Mutating a nanobody against the ribonuclease VapC

Target, bacterial ribonuclease VapC: MENRRILIDTSILIDYYRKKDKEKTLLYKLIQNYKLSISTITEFEYIVGFQNKDLDFGYSFLKFVEILDFDSNCVRVSRRIYNDLKKENKLIELPDIFIAATALSNNLKLATFNIQHFERIKELNLIKSL

Starting nanobody (numbered sequentially, not by an antibody scheme): QVQLQESGGGLEQPGGSLRLSCATSGVSFNAFSIGWYRQAPGKQRELVATFFPGDSISYADFVEGRFTISRDNAKNTVYLQMNGLRPEDTAVYYCHALVKQSGTFDNTQYWGQGTQVTVSS

Modelled complex:
């Protein structure tokens, strides 16, 4: 049951939003096979770009995904990821660390176009292909 | 709970028109997508046209402006108006919905039984 649940990052969501041909997006392929979730970090990165007049359209999609809170456990996991990457001089952007921590805290695989960033986090399970 | 029933298929001449209907039940506003696929003999099932959230519509490239998808939410019906029919449009046309299950975020695919469209050569 939980094996079908995945986290998508901001790159997957923005690709869906921007493409006119929604049926050609990775998101459309994933939602047919997986229960999709996003972090509140991805929620913010997605909605911050909308003007008030466009918010209803922006939110029209989000009712179809589970939104996972960035809680204190996510903070502890983020600190571990940050320290591990810093020690190896492989730091990535903080929002990506927070998204990875959300995936790990919920035992989820992550789908992303930013493979090179996220593969630096060795315990993180990435969706490699469909 | 979710039921999709197509109607309106038939035999038509090249250049002719048909209007397909898909009566829906149990779909409501929980459909991520609802629309039409087709399958010609010996070919893979392919998207024709579908609604996505926020009143977004997608059409396959082969439609070339000839088909129009529409819906009547009061009647729970999705339509496909097919104009300029060609022999290569001959196929079984299926209504398809990807529906969020109530109380979860599982999305389940539902298919109708299909309606045959035949365009004579």
């Amino acid at each position: 049951m939980e094996n079908r649940r995945i986290l998508i990052d901001t790159s997957i969501l923005i690709d869906y939003y921007r493409k006119k041909d929604k049926e050609k997006t990775l998101l459309y392929k994933l939602i047919q096979n997986y229960k999709l979730s996003i972090s509140t970090i991805t929620e913010f990165e997605y909605i911050v770009g909308f003007q008030n007049k466009d918010l209803d359209f922006g939110y029209s999609f989000l009712k179809f995904v589970e939104i996972l809170d960035f809680d204190s456990n996510c903070v502890r996991v983020s600190r571990r990821i940050y320290n591990d990457l810093k020690k190896e001089n492989k730091l990535i952007e903080l929002p990506d660390i927070f998204i990875a921590a959300t995936a790990l805290s919920n035992n989820l695989k992550l789908a992303t176009f930013n493979i090179q960033h996220f593969e630096r986090i060795k315990e993180l399970n990435l969706i490699k292909s469909l | 709970q979710v039921q999709l029933q197509e109607s309106g298929g038939g035999l038509e001449q090249p250049g002719g028109s048909l209007r397909l209907s898909c009566a829906t039940s149990g779909v409501s506003f929980n459909a991520f997508s609802i629309g039409w696929y087709r399958q010609a003999p010996g070919k893979q099932r392919e998207l024709v046209a579908t609604f996505f959230p926020g009143d977004s519509i997608s059409y396959a490239d082969f439609v070339e402006g000839r088909f129009t998808i529409s819906r009547d939410n009061a009647k729970n019906t999705v339509y496909l108006q097919m104009n300029g029919l060609r022999p290569e449009d001959t196929a079984v046309y299926y209504c398809h919905a990807l529906v969020k299950q109530s109380g979860t975020f599982d999305n389940t695919q539902y298919w109708g039984q299909g309606t045959q469209v035949t365009v004579s050569s």

Every structure and binding effect described here is a computational prediction, not a measurement.

Q: If you tried F52Y with L98V in the binder, what would you anticipate for binding?

A: A predicted decline from the baseline, the best design so far. In CDR2, Phe52 lies against the target's Lys22, Glu23 and Tyr28; tyrosine trades the Glu23 packing for a hydrogen bond to its backbone. In CDR3, Leu98 touches the target's Ile31 and Gln32, but the shorter valine reaches only Gln32. The binder's Asp61 also loses a salt bridge to Lys24. Either mutation could be responsible.

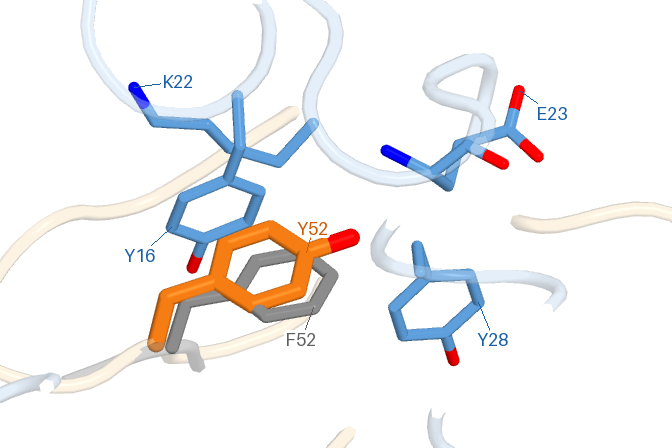
F52Y beside the target's Tyr16, Lys22, Glu23 and Tyr28, with the old side chain gray, the new one orange and target residues blue. Only one of the repeated predictions is pictured each time, with dashes for its possible hydrogen bonds; the text goes by what most predictions agree on, which may be fewer bonds.

Q: Is the N30Q, D106L mutant expected to bind better or worse than the baseline?

A: Neither; predicted binding is about the same. CDR1 position 30 only grazes the target's Phe64 with either amide. Leucine at CDR3 position 106 gives up aspartate's salt bridge to the target's Lys35, which suggests that this charge pair is dispensable. The baseline stays.

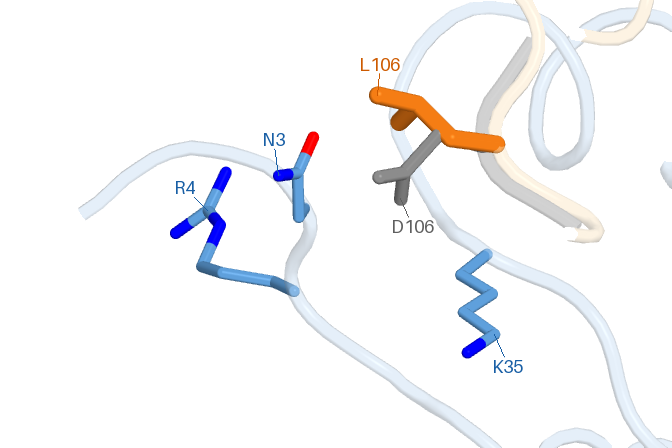
D106L near the target's Asn3, Arg4 and Lys35.

Q: How does S58N change binding?

A: It leaves predicted binding much as it is, and is not kept. Ser58 in CDR2 hydrogen-bonds to the target's Glu23 and the backbone of Lys22, while asparagine rests against Asp21 instead. A new hydrogen bond from the binder's Lys100 to the target's Lys63 backbone may offset the loss.

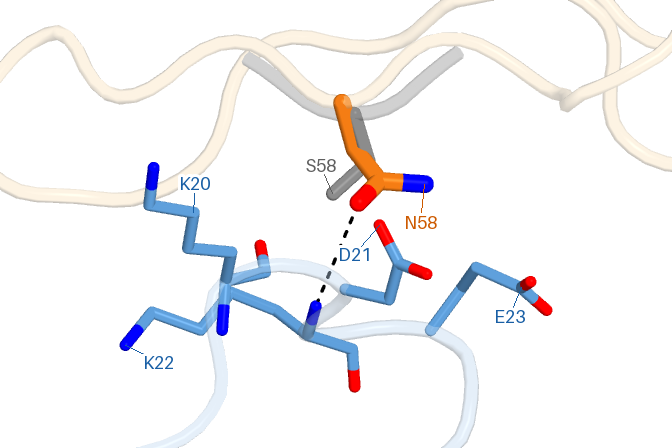
S58N beside the target's Lys20, Asp21, Lys22 and Glu23.

Q: What would you anticipate from N30V with L98S?

A: A steep predicted decline, with no reliable bound structure. The binder's Asn30 had little contact to lose, whereas Leu98 covered the target's Ile31 and Gln32. A small, polar serine probably cannot replace that nonpolar surface, though the valine may contribute too.

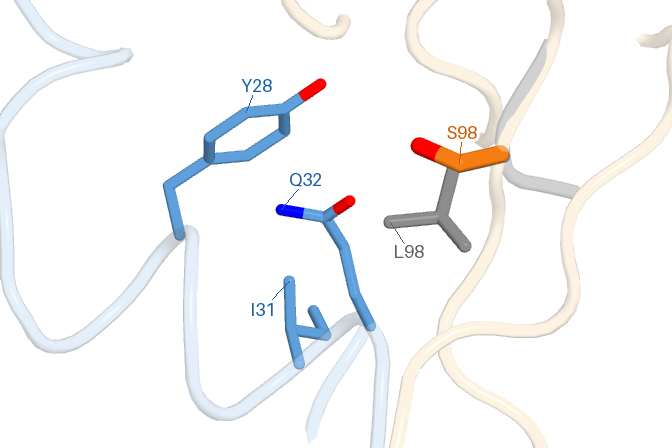
L98S laid onto the earlier design's pose, near the target's Tyr28, Ile31 and Gln32.

Q: Would F52M alone bind better or worse than the baseline?

A: Far worse, by prediction. Methionine keeps the target's Lys22 and Tyr28 and reaches Tyr16, but leaves Glu23. The binder's Phe29 and Lys100 also lose touch with the target's Lys63. A flexible chain seems a poor substitute for a flat, rigid ring here, even though both are hydrophobic.

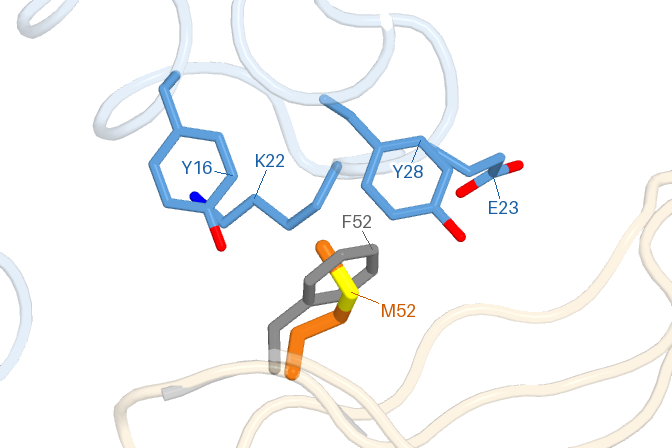
F52M among the target's Tyr16, Lys22, Glu23 and Tyr28.

Q: What do S56D and L98V together do to binding?

A: They sharply erode predicted binding. CDR2 position 56 only brushes the target, and aspartate forms no salt bridge with the nearby Lys22. The binder's Val98 loses Ile31 and scarcely reaches Gln32, while contacts with the target's Lys63 disappear. Shortening Leu98 is a plausible cause, but the aspartate's share is unknown.

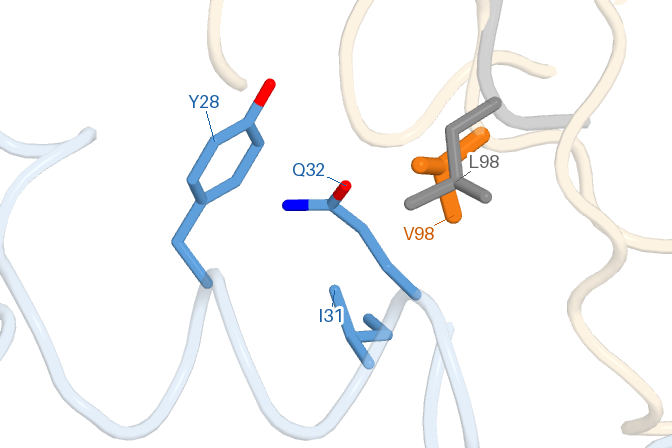
L98V near the target's Tyr28, Ile31 and Gln32.

Q: If you tried F32Y, what outcome would you expect?

A: A large predicted decline; the complex can no longer be modelled with confidence. Phe32 in CDR1 nestles among the target's Tyr16, Tyr28, Ile31, Phe61 and Phe64. Tyrosine adds only a hydroxyl, so this hydrophobic pocket probably lacks either room or a hydrogen-bond partner for it.

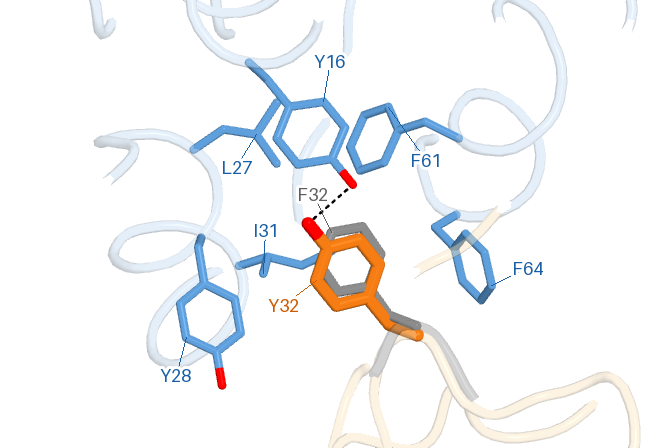
F32Y with the target's Tyr16, Leu27, Tyr28, Ile31, Phe61 and Phe64.

Q: Does F29D with N107H bind better or worse than the baseline?

A: Far better in the prediction, and this mutant becomes the baseline. Phe29 in CDR1 held the target's Lys63 only by a backbone hydrogen bond; aspartate keeps that and adds a salt bridge. In CDR3, Asn107 touched the target's Ile31, and histidine's ring extends the contact to Phe64. The binder's Gln109 also gains a hydrogen bond to Gln32. Both mutations look useful, but their effects cannot be separated.

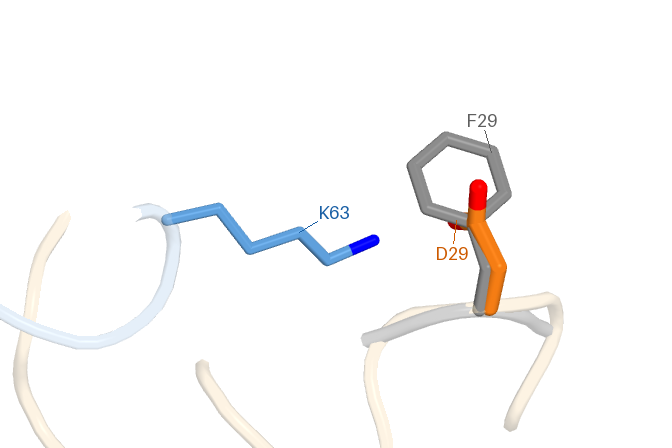
F29D beside the target's Lys63.

Q: How do F52E and G54D affect binding?

A: They greatly weaken predicted binding, leaving no trustworthy pose. Glutamate replaces the binder's ring at 52 with a negative charge beside the target's Glu23, where repulsion is likely. Gly54 in CDR2 hydrogen-bonded through its backbone to the target's Ser60, and a side chain there might disturb the loop.

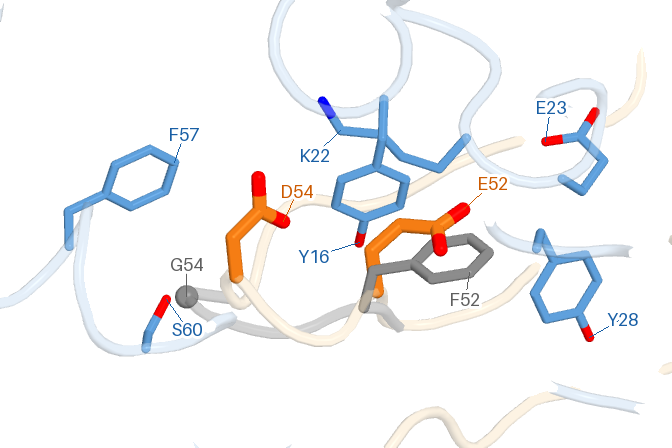
F52E and G54D laid onto the earlier design's pose, near the target's Tyr16, Lys22, Glu23, Tyr28, Phe57 and Ser60.

Q: What would you anticipate if S58L were paired with L98V?

A: A large predicted decline. In this baseline, the binder's Ser58 hydrogen-bonds to the target's Glu23 and the backbones of Lys20 and Lys22. Leucine loses these bonds and puts a nonpolar group against the acidic Asp21 and Glu23, a likely mismatch. Val98 keeps the target's Gln32 and adds Tyr28, so lost packing there is no explanation, although every mutant carrying L98V has fallen short.

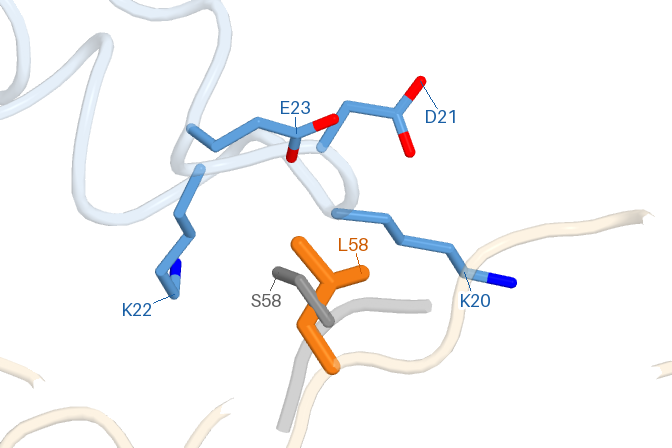
S58L beside the target's Lys20, Asp21, Lys22 and Glu23.

Q: Should F52V bind better or worse than the baseline?

A: Worse; predicted binding drops. Valine touches only the target's Lys22, giving up Glu23 and Tyr28, and the binder's Asp106 loses its salt bridge to Lys35. Valine appears too short to span the site. The contacts do not explain why methionine's setback was larger.

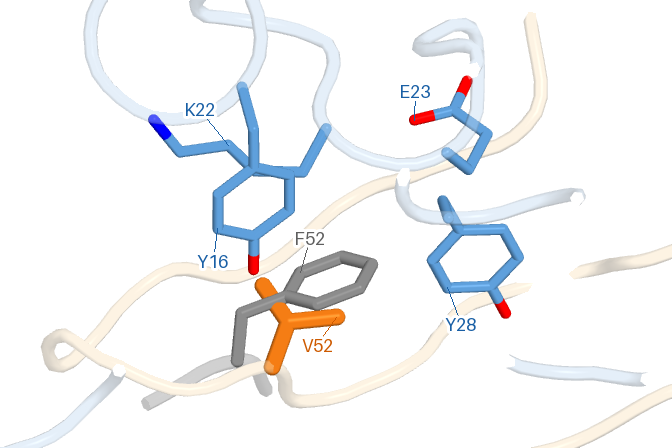
F52V near the target's Tyr16, Lys22, Glu23 and Tyr28.

Q: How does S56Y change binding?

A: It boosts predicted binding and joins the baseline. The binder's Ser56 hardly reached the target's Lys22 and Phe57. Tyrosine lies against both, as well as Lys20, and hydrogen-bonds to the Lys20 backbone. Its ring probably suits the lysines' hydrocarbon stems and the neighboring aromatic, filling space that serine left empty.

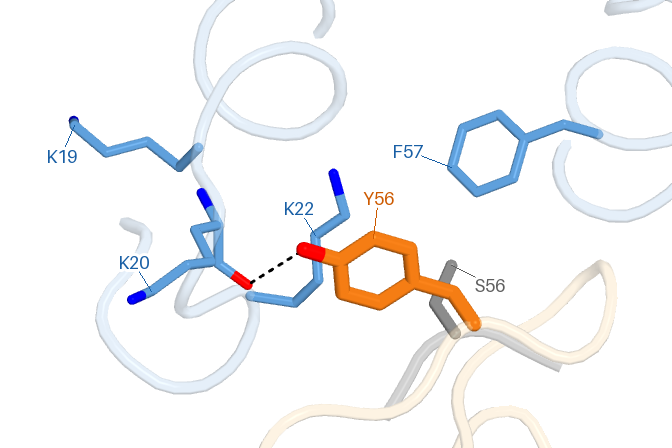
S56Y with the target's Lys19, Lys20, Lys22 and Phe57.

Q: If you tried P53G with Q109N, what would you expect?

A: A predicted improvement, so both mutations are carried forward. Pro53 in CDR2 rested on the target's Ser60 and Phe64, while glycine only skims Phe57 and Ser60. In CDR3, Asn109 loses glutamine's hydrogen bond to the target's Gln32. The binder's Leu98 gains Tyr28, but its Gly54 lets go of Ser60. These contacts do not explain the gain; perhaps a more flexible CDR2 settles more comfortably.

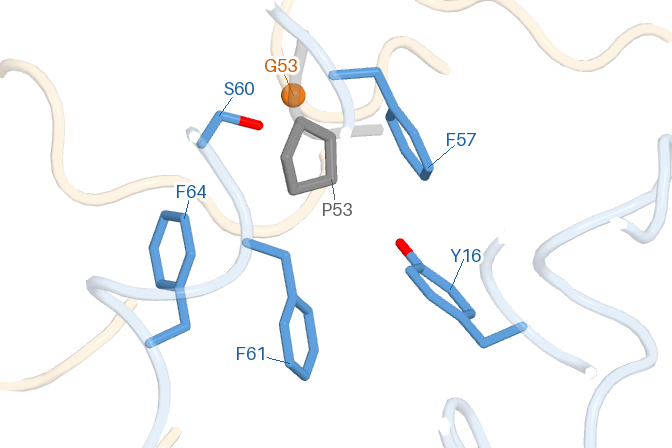
P53G near the target's Tyr16, Phe57, Ser60, Phe61 and Phe64.

Q: Does F52W with L98F bind better or worse than the baseline?

A: Neither; the prediction hardly moves, and the baseline stays. The binder's Trp52 keeps phenylalanine's partners and adds the target's Phe57, while Phe98 adds Ile31 to Tyr28 and Gln32. However, the binder's Tyr56 loses its hold on Lys20, and its Ser33 loses a hydrogen bond to Tyr28. The larger rings seem to fit at their neighbors' expense.

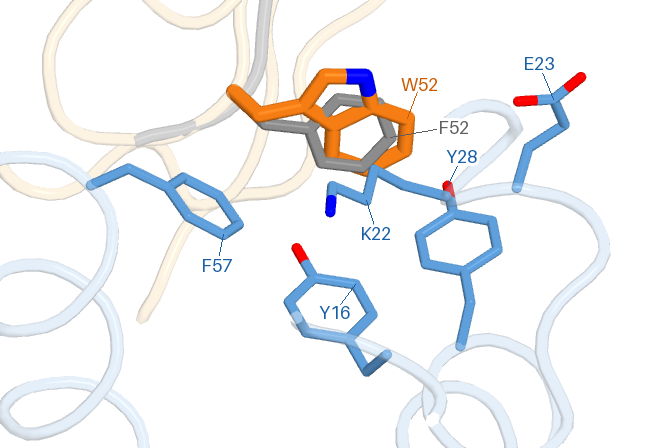
F52W among the target's Tyr16, Lys22, Glu23, Tyr28 and Phe57.

Q: What do D29R and F32Y do to binding?

A: They severely erode predicted binding, and no dependable pose emerges. Arginine replaces the binder's salt-bridging Asp29 with a positive charge that would be expected to repel the target's Lys63. Yet F32Y alone was already enough to unsettle the complex, so arginine's cost cannot be judged.

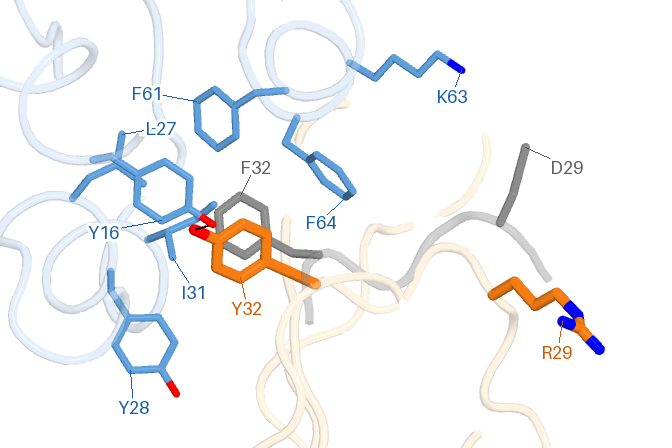
F32Y and D29R with the target's Tyr16, Leu27, Tyr28, Ile31, Phe61, Lys63 and Phe64.

Q: What outcome would you anticipate for Y56A with H107F?

A: A large predicted decline. Alanine gives up Tyr56's hydrogen bond and packing with the target's Lys20 and only grazes Lys22 and Phe57. The binder's Phe107 touches Ile31 and Phe64, just as histidine did. Given the earlier gain from S56Y alone, losing the tyrosine is the likelier cause, though H107F may add to it.

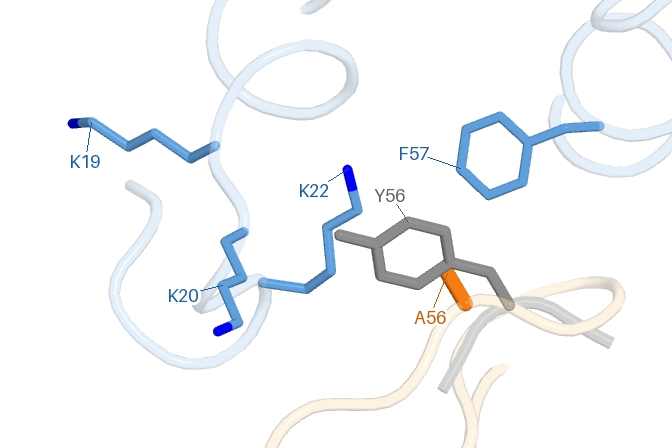
Y56A near the target's Lys19, Lys20, Lys22 and Phe57.

Q: Would D106N with N109L bind better or worse than the baseline?

A: Neither; predicted binding is about level, and the mutations are not kept. The binder's Asn106 still lies against the target's Lys35 but forms no salt bridge, again suggesting that this charge matters little. Position 109 stays at the fringe of the target's Gln32 with either side chain.

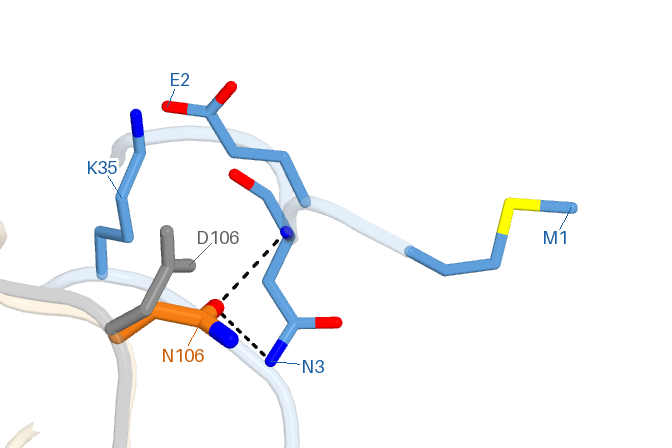
D106N near the target's Met1, Glu2, Asn3 and Lys35.

The best design carries F29D, P53G, S56Y, N107H and Q109N. Its interface is modelled with confidence, and it is predicted to bind far better than the starting nanobody.

Final sequence: QVQLQESGGGLEQPGGSLRLSCATSGVSDNAFSIGWYRQAPGKQRELVATFFGGDYISYADFVEGRFTISRDNAKNTVYLQMNGLRPEDTAVYYCHALVKQSGTFDHTNYWGQGTQVTVSS

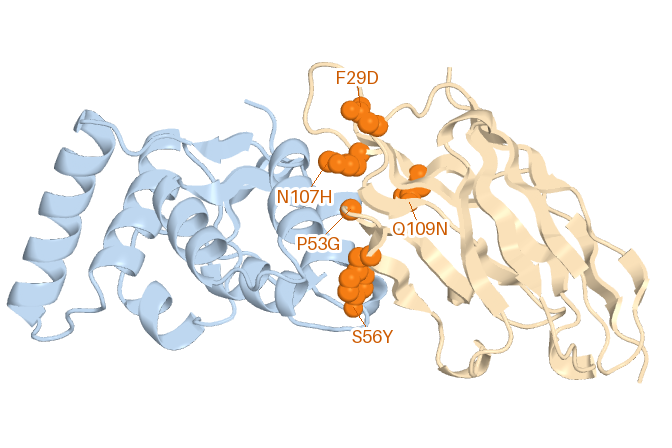
The whole final complex, with the target pale blue, the binder pale orange and the side chains that differ from the start as orange spheres.

Against VapC, the predictions favor an interface built on aromatic side chains. The binder's Phe32 fills the pocket formed by the target's Tyr16, Tyr28, Ile31, Phe61 and Phe64. Phe52 spans Lys22, Glu23 and Tyr28, and Tyr56 joins ring packing to a hydrogen bond with the Lys20 backbone. Position 98 seems to need a sizable hydrophobic residue, such as leucine, against Tyr28 and Gln32.

Around this core, the predictions favor an acid at binder position 29 facing the target's Lys63 together with histidine at 107 against Ile31 and Phe64. They also favor a small polar residue at 58, and glycine at 53 paired with asparagine at 109. The charge at 106 appears optional.

They argue most directly against tyrosine at binder position 32 and methionine or valine at 52. On the weaker evidence of paired mutations, they also discourage tyrosine or glutamate at 52, alanine or aspartate at 56, leucine at 58, and valine or serine at 98.